User: The target is an AhpC/TSA family antioxidant from Neisseria.

Target sequence: MMKKLMMLLAAVCAAQVPAADLQDWKSSKPQNFRALPGQVKVVNIWATWCAPCRKEMPAMSAWYQKQDKKKVSLVGVAIDKRESIGQFLQKTPVVYPVWHYSGNDSRAFMKTLGNQFGGVPYTVVYADKCDKRQNIAGEVNAAKLDEAVKAVRMQCKLG

Starting nanobody, numbered sequentially along its chain: QVQLQESGGGLVQPGGSLRLSCSASGSTSRIKSMGWYRQALGKQRELVANIHNNGRTKYIDSVKGRFTISRDNAKNMVYLQMNSLKPEDTAVYFCNANTKTSPTSDATIQYWGQGTQVTVSS

Backbone model:
């Protein structure tokens, strides 16, 4: 009983980033990871100045199009200037939501996601109310995303 | 862009030693740290050891005292001396470099080698 309550509190750690620091890139409206609709949440940290980040984005976009949006959410969180994000996405659009990290300490933000060295690209796959997650440092592709989602579904007992 | 090439992997008996090497080429002046990760079959890639450009090192607990990371800045090389190897050290070992690319952010770009297999078999 206390163990389950502690697990619920631990699962909220990713949601402890101040909402004002995560914004929709276009509207600037505050965003929250817990509001993402998918049972499994895929959070990709990237930037427009990051060549390997840009390289993986078409594959992530195509992968996301094939997902059941009630089962899987994908969001790209850019650690970049808002105008740079907009300029890039005009030329290279993606079909998944893109958020802007507007805070002033991106390294601390990334540490809350398990990214000790603050490197991009970085992908976290998790489910609310579950302490099991998959952390992927470096580029992803459809196969790695499928594996990580399957692992989280299995480990977190999601059907 | 940074390119990384690993060497030195192989098959060794428990208690044995191996020395992994990684050469960095390309835009190496922006490297802030280099290190080694490993991935055992069916497991997530995990950090093993890291060395910063200021000489600071970090190790995971399971290799502390057995593995030593070192760096030759003139040659853009990083080494992992692995002593007292155990079957649980069996994995693909990946060289990693973290580079600074943005003047307005502390974030880095991570670059990876293709990996070198280390197998510790009794």
């Amino acid at each position: 009983m206390m163990k389950k309550l502690m697990m619920l509190l631990a699962a909220v750690c990713a949601a402890q980033v101040p909402a004002a620091d995560l914004q929709d890139w276009k509207s600037s409206k505050p965003q929250n990871f817990r509001a993402l609709p998918g049972q499994v949440k895929v959070v990709n940290i990237w930037a427009t100045w990051c060549a390997p980040c840009r390289k993986e984005m078409p594959a992530m976009s195509a992968w996301y199009q094939k997902q059941d949006k009630k089962k899987v959410s994908l969001v790209g969180v850019a650690i970049d200037k808002r105008e740079s994000i907009g300029q890039f996405l005009q030329k290279t659009p993606v079909v998944y939501p893109v958020w802007h990290y507007s805070g002033n300490d991106s390294r601390a933000f990334m540490k809350t996601l398990g990214n000790q060295f603050g490197g991009v690209p970085y992908t976290v796959v998790y489910a609310d109310k579950c302490d099991k997650r998959q952390n992927i440092a470096g580029e992803v592709n459809a196969a790695k995303l499928d594996e990580a989602v399957k692992a989280v579904r299995m480990q977190c007992k999601l059907g | 862009q940074v390119q990384l090439q690993e060497s030195g992997g192989g098959l060794v008996q428990p208690g044995g030693s191996l020395r992994l090497s990684c050469s960095a080429s390309g835009s190496t002046s922006r490297i802030k740290s280099m290190g080694w990760y490993r991935q055992a079959l069916g497991k997530q890639r995990e950090l093993v050891a890291n060395i910063h450009n200021n000489g600071r090192t970090k190790y995971i607990d399971s290799v502390k005292g057995r593995f030593t990371i070192s760096r030759d800045n003139a040659k853009n090389m990083v080494y992992l001396q692995m002593n007292s190897l155990k079957p649980e050290d069996t994995a693909v070992y990946f060289c990693n470099a973290n580079t600074k690319t943005s003047p307005t952010s502390d974030a880095t770009i991570q670059y990876w080698g293709q990996g070198t297999q280390v197998t510790v078999s009794s």

Reply: All structures and binding effects here are computed rather than measured, so they may be mistaken.

User: What do Ser105→His, Asp106→Gln and Ile109→Val do together in the binder's CDR3 loop?

Reply: The modelled interaction gets stronger, and this becomes the working design. His105 gives up serine's hydrogen bond to target Ser106. Where Asp106 only grazed the target, Gln106 rests against its Ile79 and Ser106, bonding to the latter through the binder's backbone. Val109, like isoleucine, sits against target Trp49, Cys50 and Pro52. No single edit can take the credit.

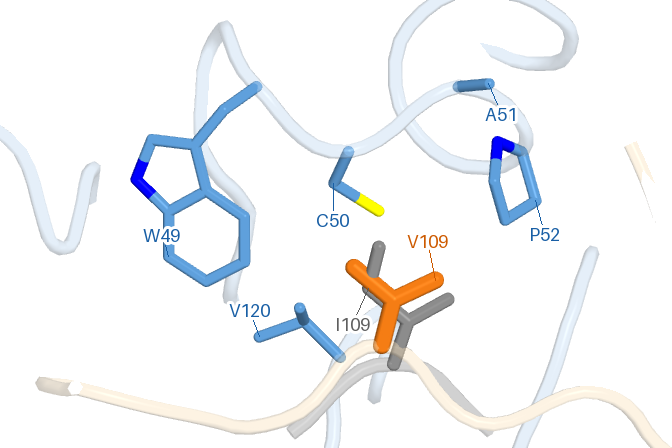
Ile109→Val beside target Trp49, Cys50 and Pro52, with the old side chain gray, the new one orange and the target blue. The close-ups each come from a single predicted structure, whose polar contacts are dashed; the description keeps to bonds found in a majority of the models.

User: What about Val109→Tyr?

Reply: The calculation strongly disfavors it and finds no reliable pose. Valine fits against the target's Trp49, Cys50 and Pro52, where a bulky phenol ring probably lacks room. Val109 stays.

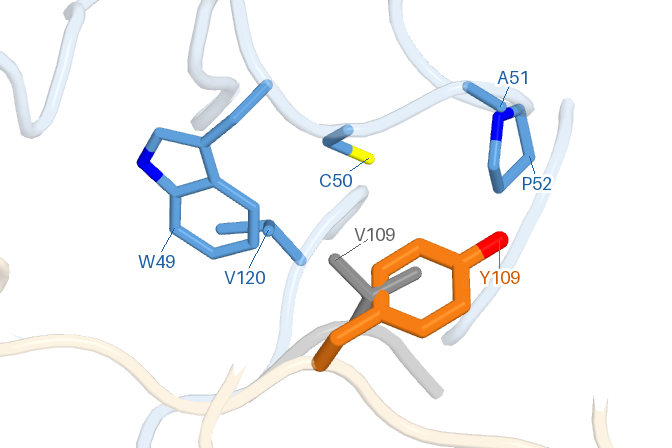
Val109→Tyr near target Trp49, Cys50 and Pro52.

User: And Thr104→Ile, Ala107→Phe and Tyr111→Ser, all in CDR3?

Reply: This set is predicted to be very harmful and is dropped. Thr104 only brushed target Lys81, Ala107 nestled against target Trp49 and Val120, and Tyr111 covered target Pro52. No dependable pose remains. Crowding at 107 or losing the ring at 111 could be responsible, but the round cannot separate them.

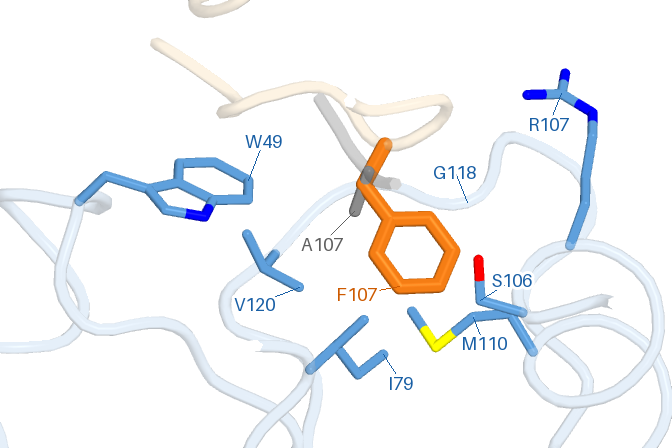
Ala107→Phe among target Trp49, Met110 and Val120.

User: How do Gln106→Val, Gln110→Arg and Tyr111→Ile fare?

Reply: They are computed to be highly unfavorable, with no trustworthy pose, so none is kept. In the working design, Gln106 meets target Ile79 and Ser106, Gln110 lies on target Gly119 and pairs backbones with Val120, and Tyr111 touches target Pro52. Valine and isoleucine branch near the backbone and arginine adds charge, so any of them might unsettle the loop.

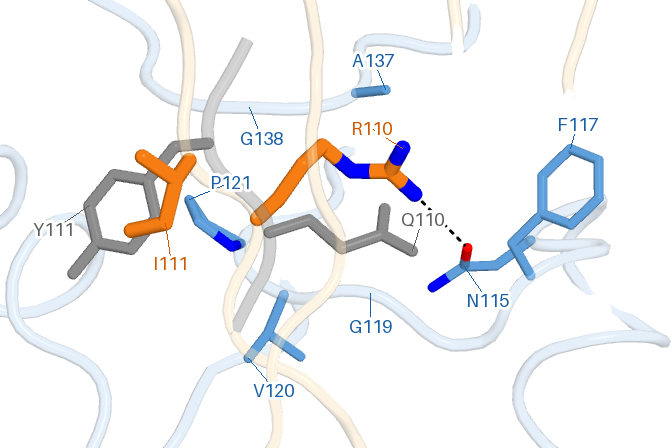
Gln110→Arg and Tyr111→Ile with target Phe117, Gly119, Val120 and Pro121.

User: What happens with Ala107→Asp alone?

Reply: The modelled interaction gets much weaker, and the binder has no convincing placement. Alanine's methyl group lies against target Trp49 and Val120. A carboxylate there would probably shed water without finding a compensating partner. Ala107 is retained.

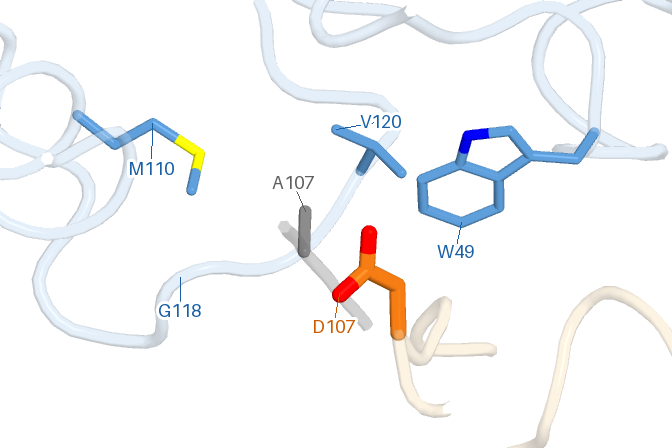
Ala107→Asp laid onto the earlier pose, near target Trp49, Met110 and Val120.

User: What does Val109→Leu do?

Reply: It is disfavored by the calculation, so valine remains. The binder adopts a different pose, with Leu109 leaving target Trp49, Cys50 and Pro52 for Gly119, Val120, Pro121, Ala137 and Gly138. Isoleucine and valine both occupy the original spot and branch at the first side-chain carbon, whereas leucine branches farther out. Shape therefore seems to matter alongside hydrophobicity.

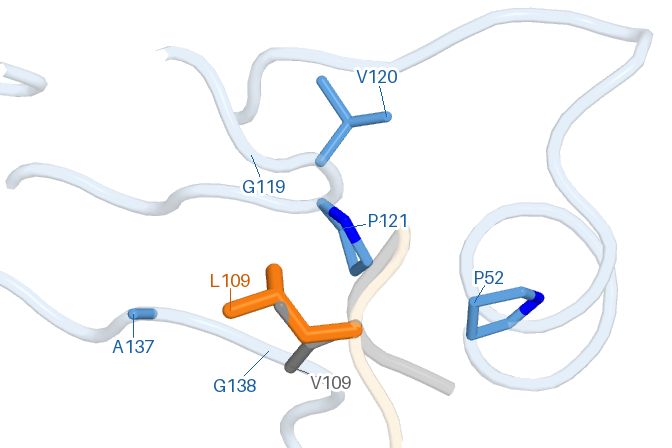
Val109→Leu with the old binder laid onto the new pose, near target Val120, Pro121 and Ala137.

User: How about Tyr111→Arg?

Reply: The prediction is that it does great harm, and Tyr111 stays. Its packing against target Pro52 gives way to a complex with no settled pose. Aromatic rings stack well on proline, and a flexible, charged chain is probably a poor substitute.

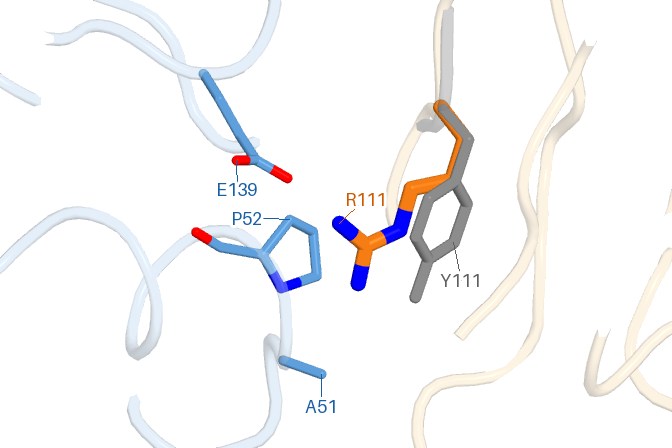
Tyr111→Arg laid onto the earlier pose, near target Ala51, Pro52 and Glu139.

User: What comes of Thr99→Val, earlier in CDR3?

Reply: It is predicted to be helpful and joins the working design. Neither residue touches the target consistently, and binder Thr108 even loses its backbone hydrogen bond to target Gly118, so the contacts do not explain the gain. Replacing a hydroxyl with a methyl might help the loop's own packing.

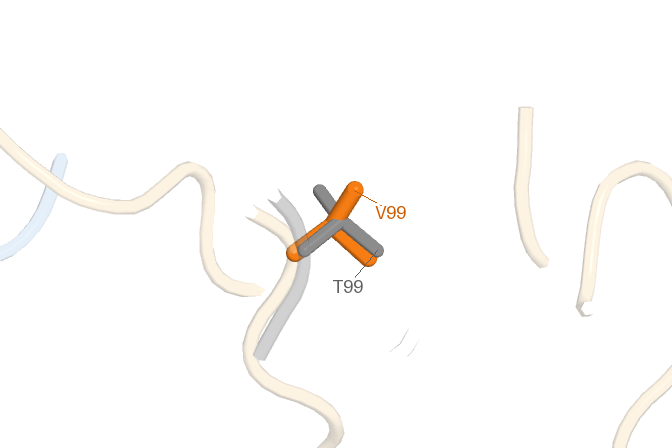
Thr99→Val, with no target residue close enough to be drawn.

User: And His105→Arg?

Reply: The edit is predicted to be harmless but brings no clear gain, so histidine stays. In the current working design His105 leans on target Trp49, and arginine does likewise, plausibly because both offer a flat group to the indole ring. Binder Gln106 rearranges, trading its packing and backbone bond at target Ser106 for other hydrogen bonds to Ser106 and Arg107.

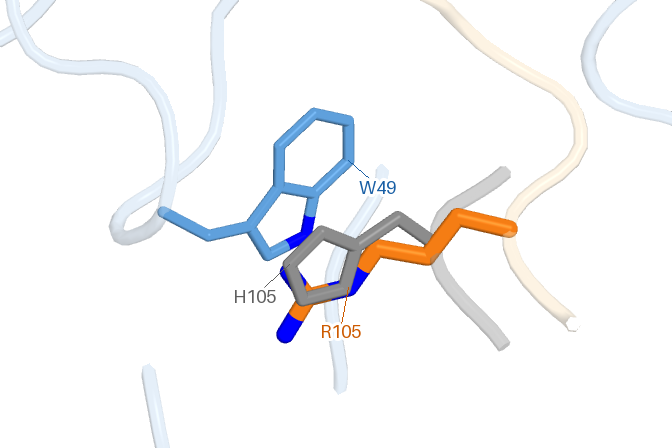
His105→Arg beside target Trp49.

User: What about His105→Asp?

Reply: That is computed to be very unfavorable and is discarded. Aspartate loses histidine's contact with target Trp49 and finds no lasting replacement. Binder Tyr37 also leaves target Phe117, although binder Thr108 regains its bond to Gly118. A short, negative side chain probably suits the electron-rich tryptophan face less than histidine or arginine does.

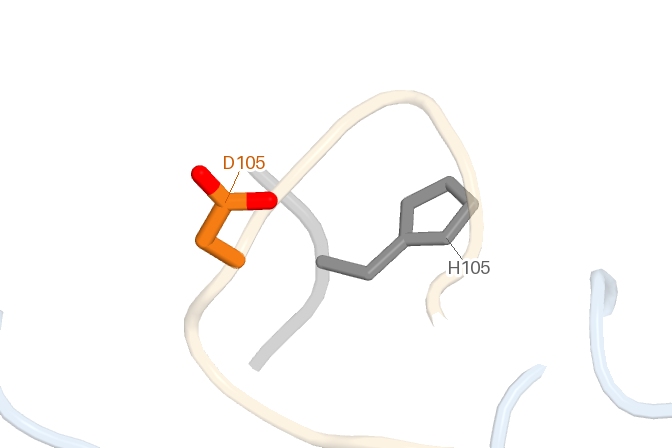
His105→Asp with the old binder laid onto the new pose and no target residue near enough to draw.

User: What does Val109→Ser change?

Reply: The modelled interaction weakens, so Val109 is kept. Serine only skims target Trp49, Cys50, Ala51 and Val120, and valine's contact with Pro52 is gone. Binder Ser102 and Pro103 move against Trp49 as His105 leaves it. Serine is likely too small and polar to cover this patch.

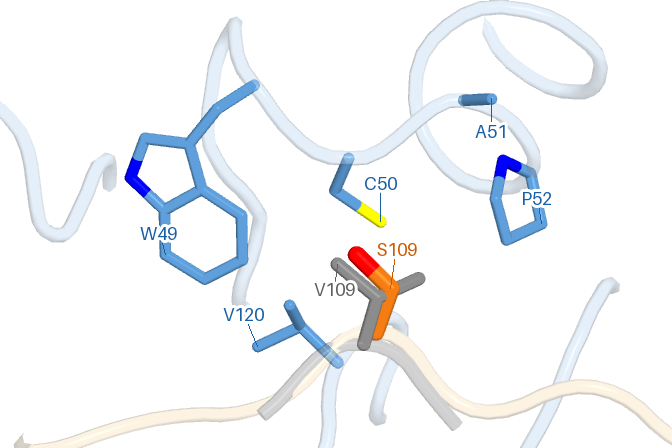
Val109→Ser near target Trp49, Cys50, Ala51 and Pro52.

User: How does Thr108→Tyr fare in CDR3?

Reply: The calculation favors it, and it enters the working design. Threonine contributed a backbone hydrogen bond to target Val120. Tyrosine keeps that, restores the one to Gly118, and lays its ring against target Phe117. Binder Asn98 also reaches Phe117 as Tyr37 withdraws, Ala107 meets target Met110, and Gln106 adds a hydrogen bond to target Ser106. Aromatic packing may help hold the two backbones together.

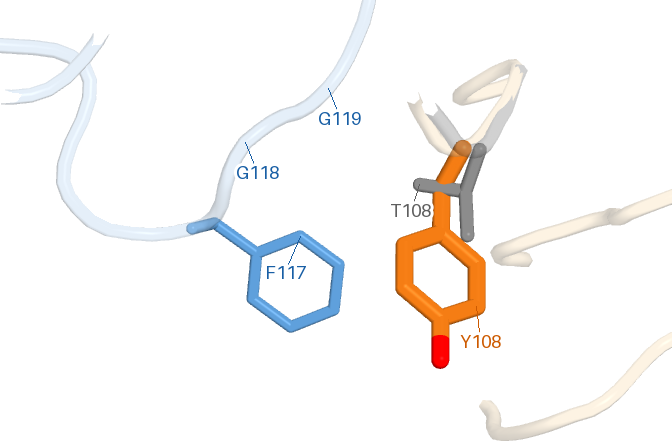
Thr108→Tyr beside target Phe117, Gly118 and Gly119.

User: And Tyr111→Met?

Reply: It is predicted to be harmful, so tyrosine remains. Methionine still touches target Pro52, but binder Gln1 loses target Ala51, and binder Asn98 and Tyr108 cede target Phe117 to Leu47 and Asn50. A rigid ring at 111 may position the surrounding interface better than a flexible chain.

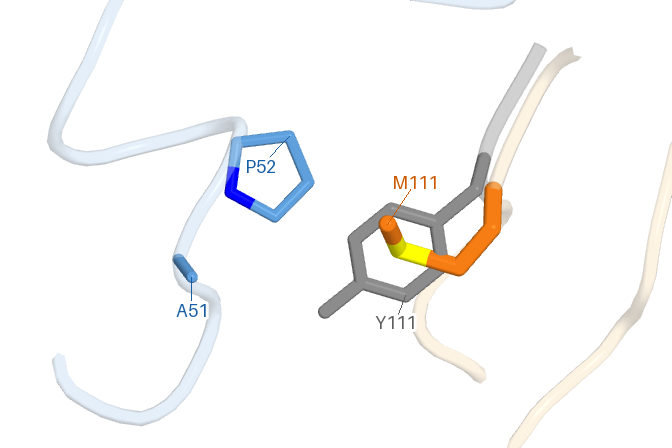
Tyr111→Met next to target Ala51 and Pro52.

User: What follows from Tyr108→Ser?

Reply: The modelled interaction becomes far weaker, and Tyr108 stays. Serine preserves the backbone bonds to target Gly118 and Val120 but loses the packing on Phe117, as does binder Asn98. Framework residues Gln44 and Arg45 also lose hydrogen bonds to the backbone of target Asn135 and Ala137. Binder Tyr37 returning to Phe117 does not compensate, suggesting that the ring at 108 adds something backbone pairing alone cannot.

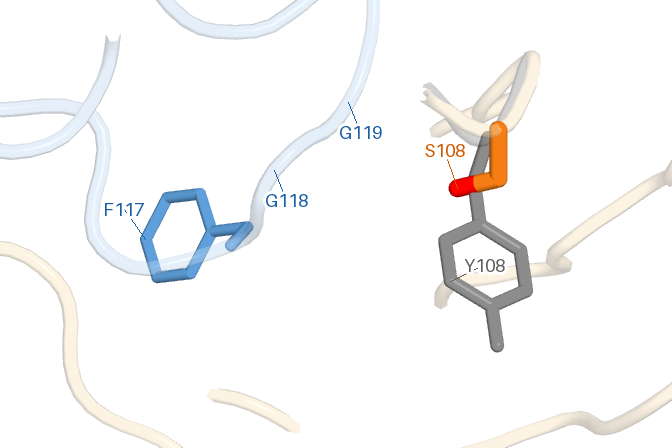
Tyr108→Ser beside target Phe117, Gly118 and Gly119.

User: What about Asn98→Asp, Tyr108→Phe and Tyr111→Phe together in CDR3?

Reply: The combination is computed to be unfavorable and is not adopted. Residues 98 and 108 both lose target Phe117, and Phe108 keeps the backbone bond to target Val120 but not Gly118. Phe111 still covers target Pro52. Binder Gln44, Arg45 and Gln106 also lose hydrogen bonds. The new charge or either missing hydroxyl could be the cause.

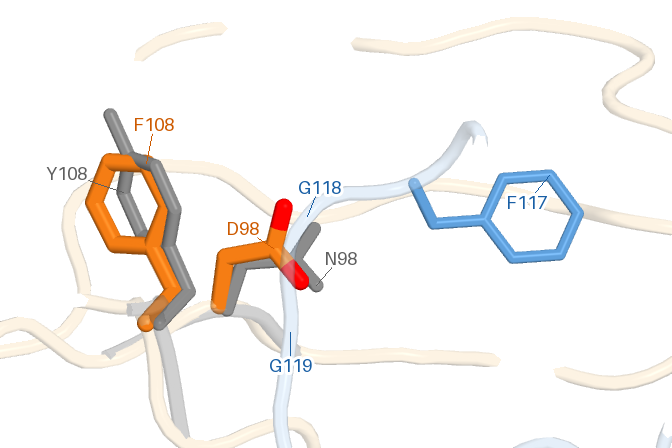
Tyr108→Phe and Asn98→Asp near target Phe117, Gly118 and Gly119.

User: Which design is best overall?

Reply: The one carrying Thr99→Val, Ser105→His, Asp106→Gln, Thr108→Tyr and Ile109→Val. Its modelled interaction is much stronger than the starting design's, and its interface is predicted with confidence.

Final sequence: QVQLQESGGGLVQPGGSLRLSCSASGSTSRIKSMGWYRQALGKQRELVANIHNNGRTKYIDSVKGRFTISRDNAKNMVYLQMNSLKPEDTAVYFCNANVKTSPTHQAYVQYWGQGTQVTVSS

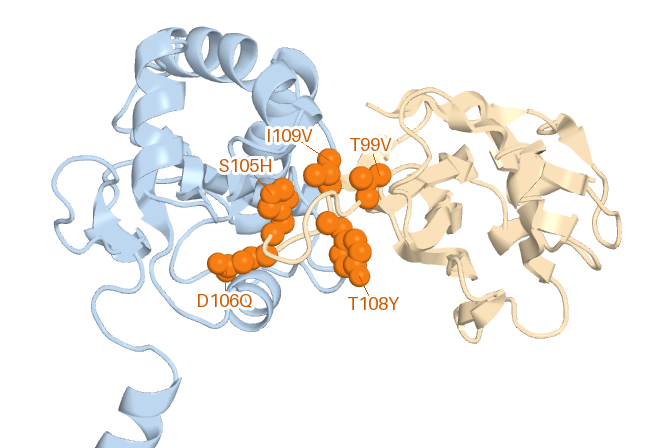
The whole final complex, with the target pale blue, the binder pale orange and the side chains that differ from the start as orange spheres.

User: What does this target want from a binder?

Reply: The predictions favor a CDR3 that pairs its backbone with target Gly118 and Val120 through binder positions 108 and 110, flanked by well-fitted side chains. They favor tyrosine at 108 against target Phe117, compact, branched valine at 109 against Trp49, Cys50 and Pro52, and tyrosine at 111 over Pro52. Binder position 107 appears to suit small, nonpolar alanine beside target Met110 and Val120, while 105 accepts histidine or arginine against Trp49. Valine is preferred to threonine at 99, without direct contact.

Further support comes from binder Gln106 at target Ser106, binder Asn98 at Phe117, and framework Gln44, Arg45 and Trp112 along target Arg133 to Gly138, though none of these is changed alone.

The calculations argue against aspartate at 105 or 107, serine at 108, tyrosine, leucine or serine at 109, and arginine or methionine at 111.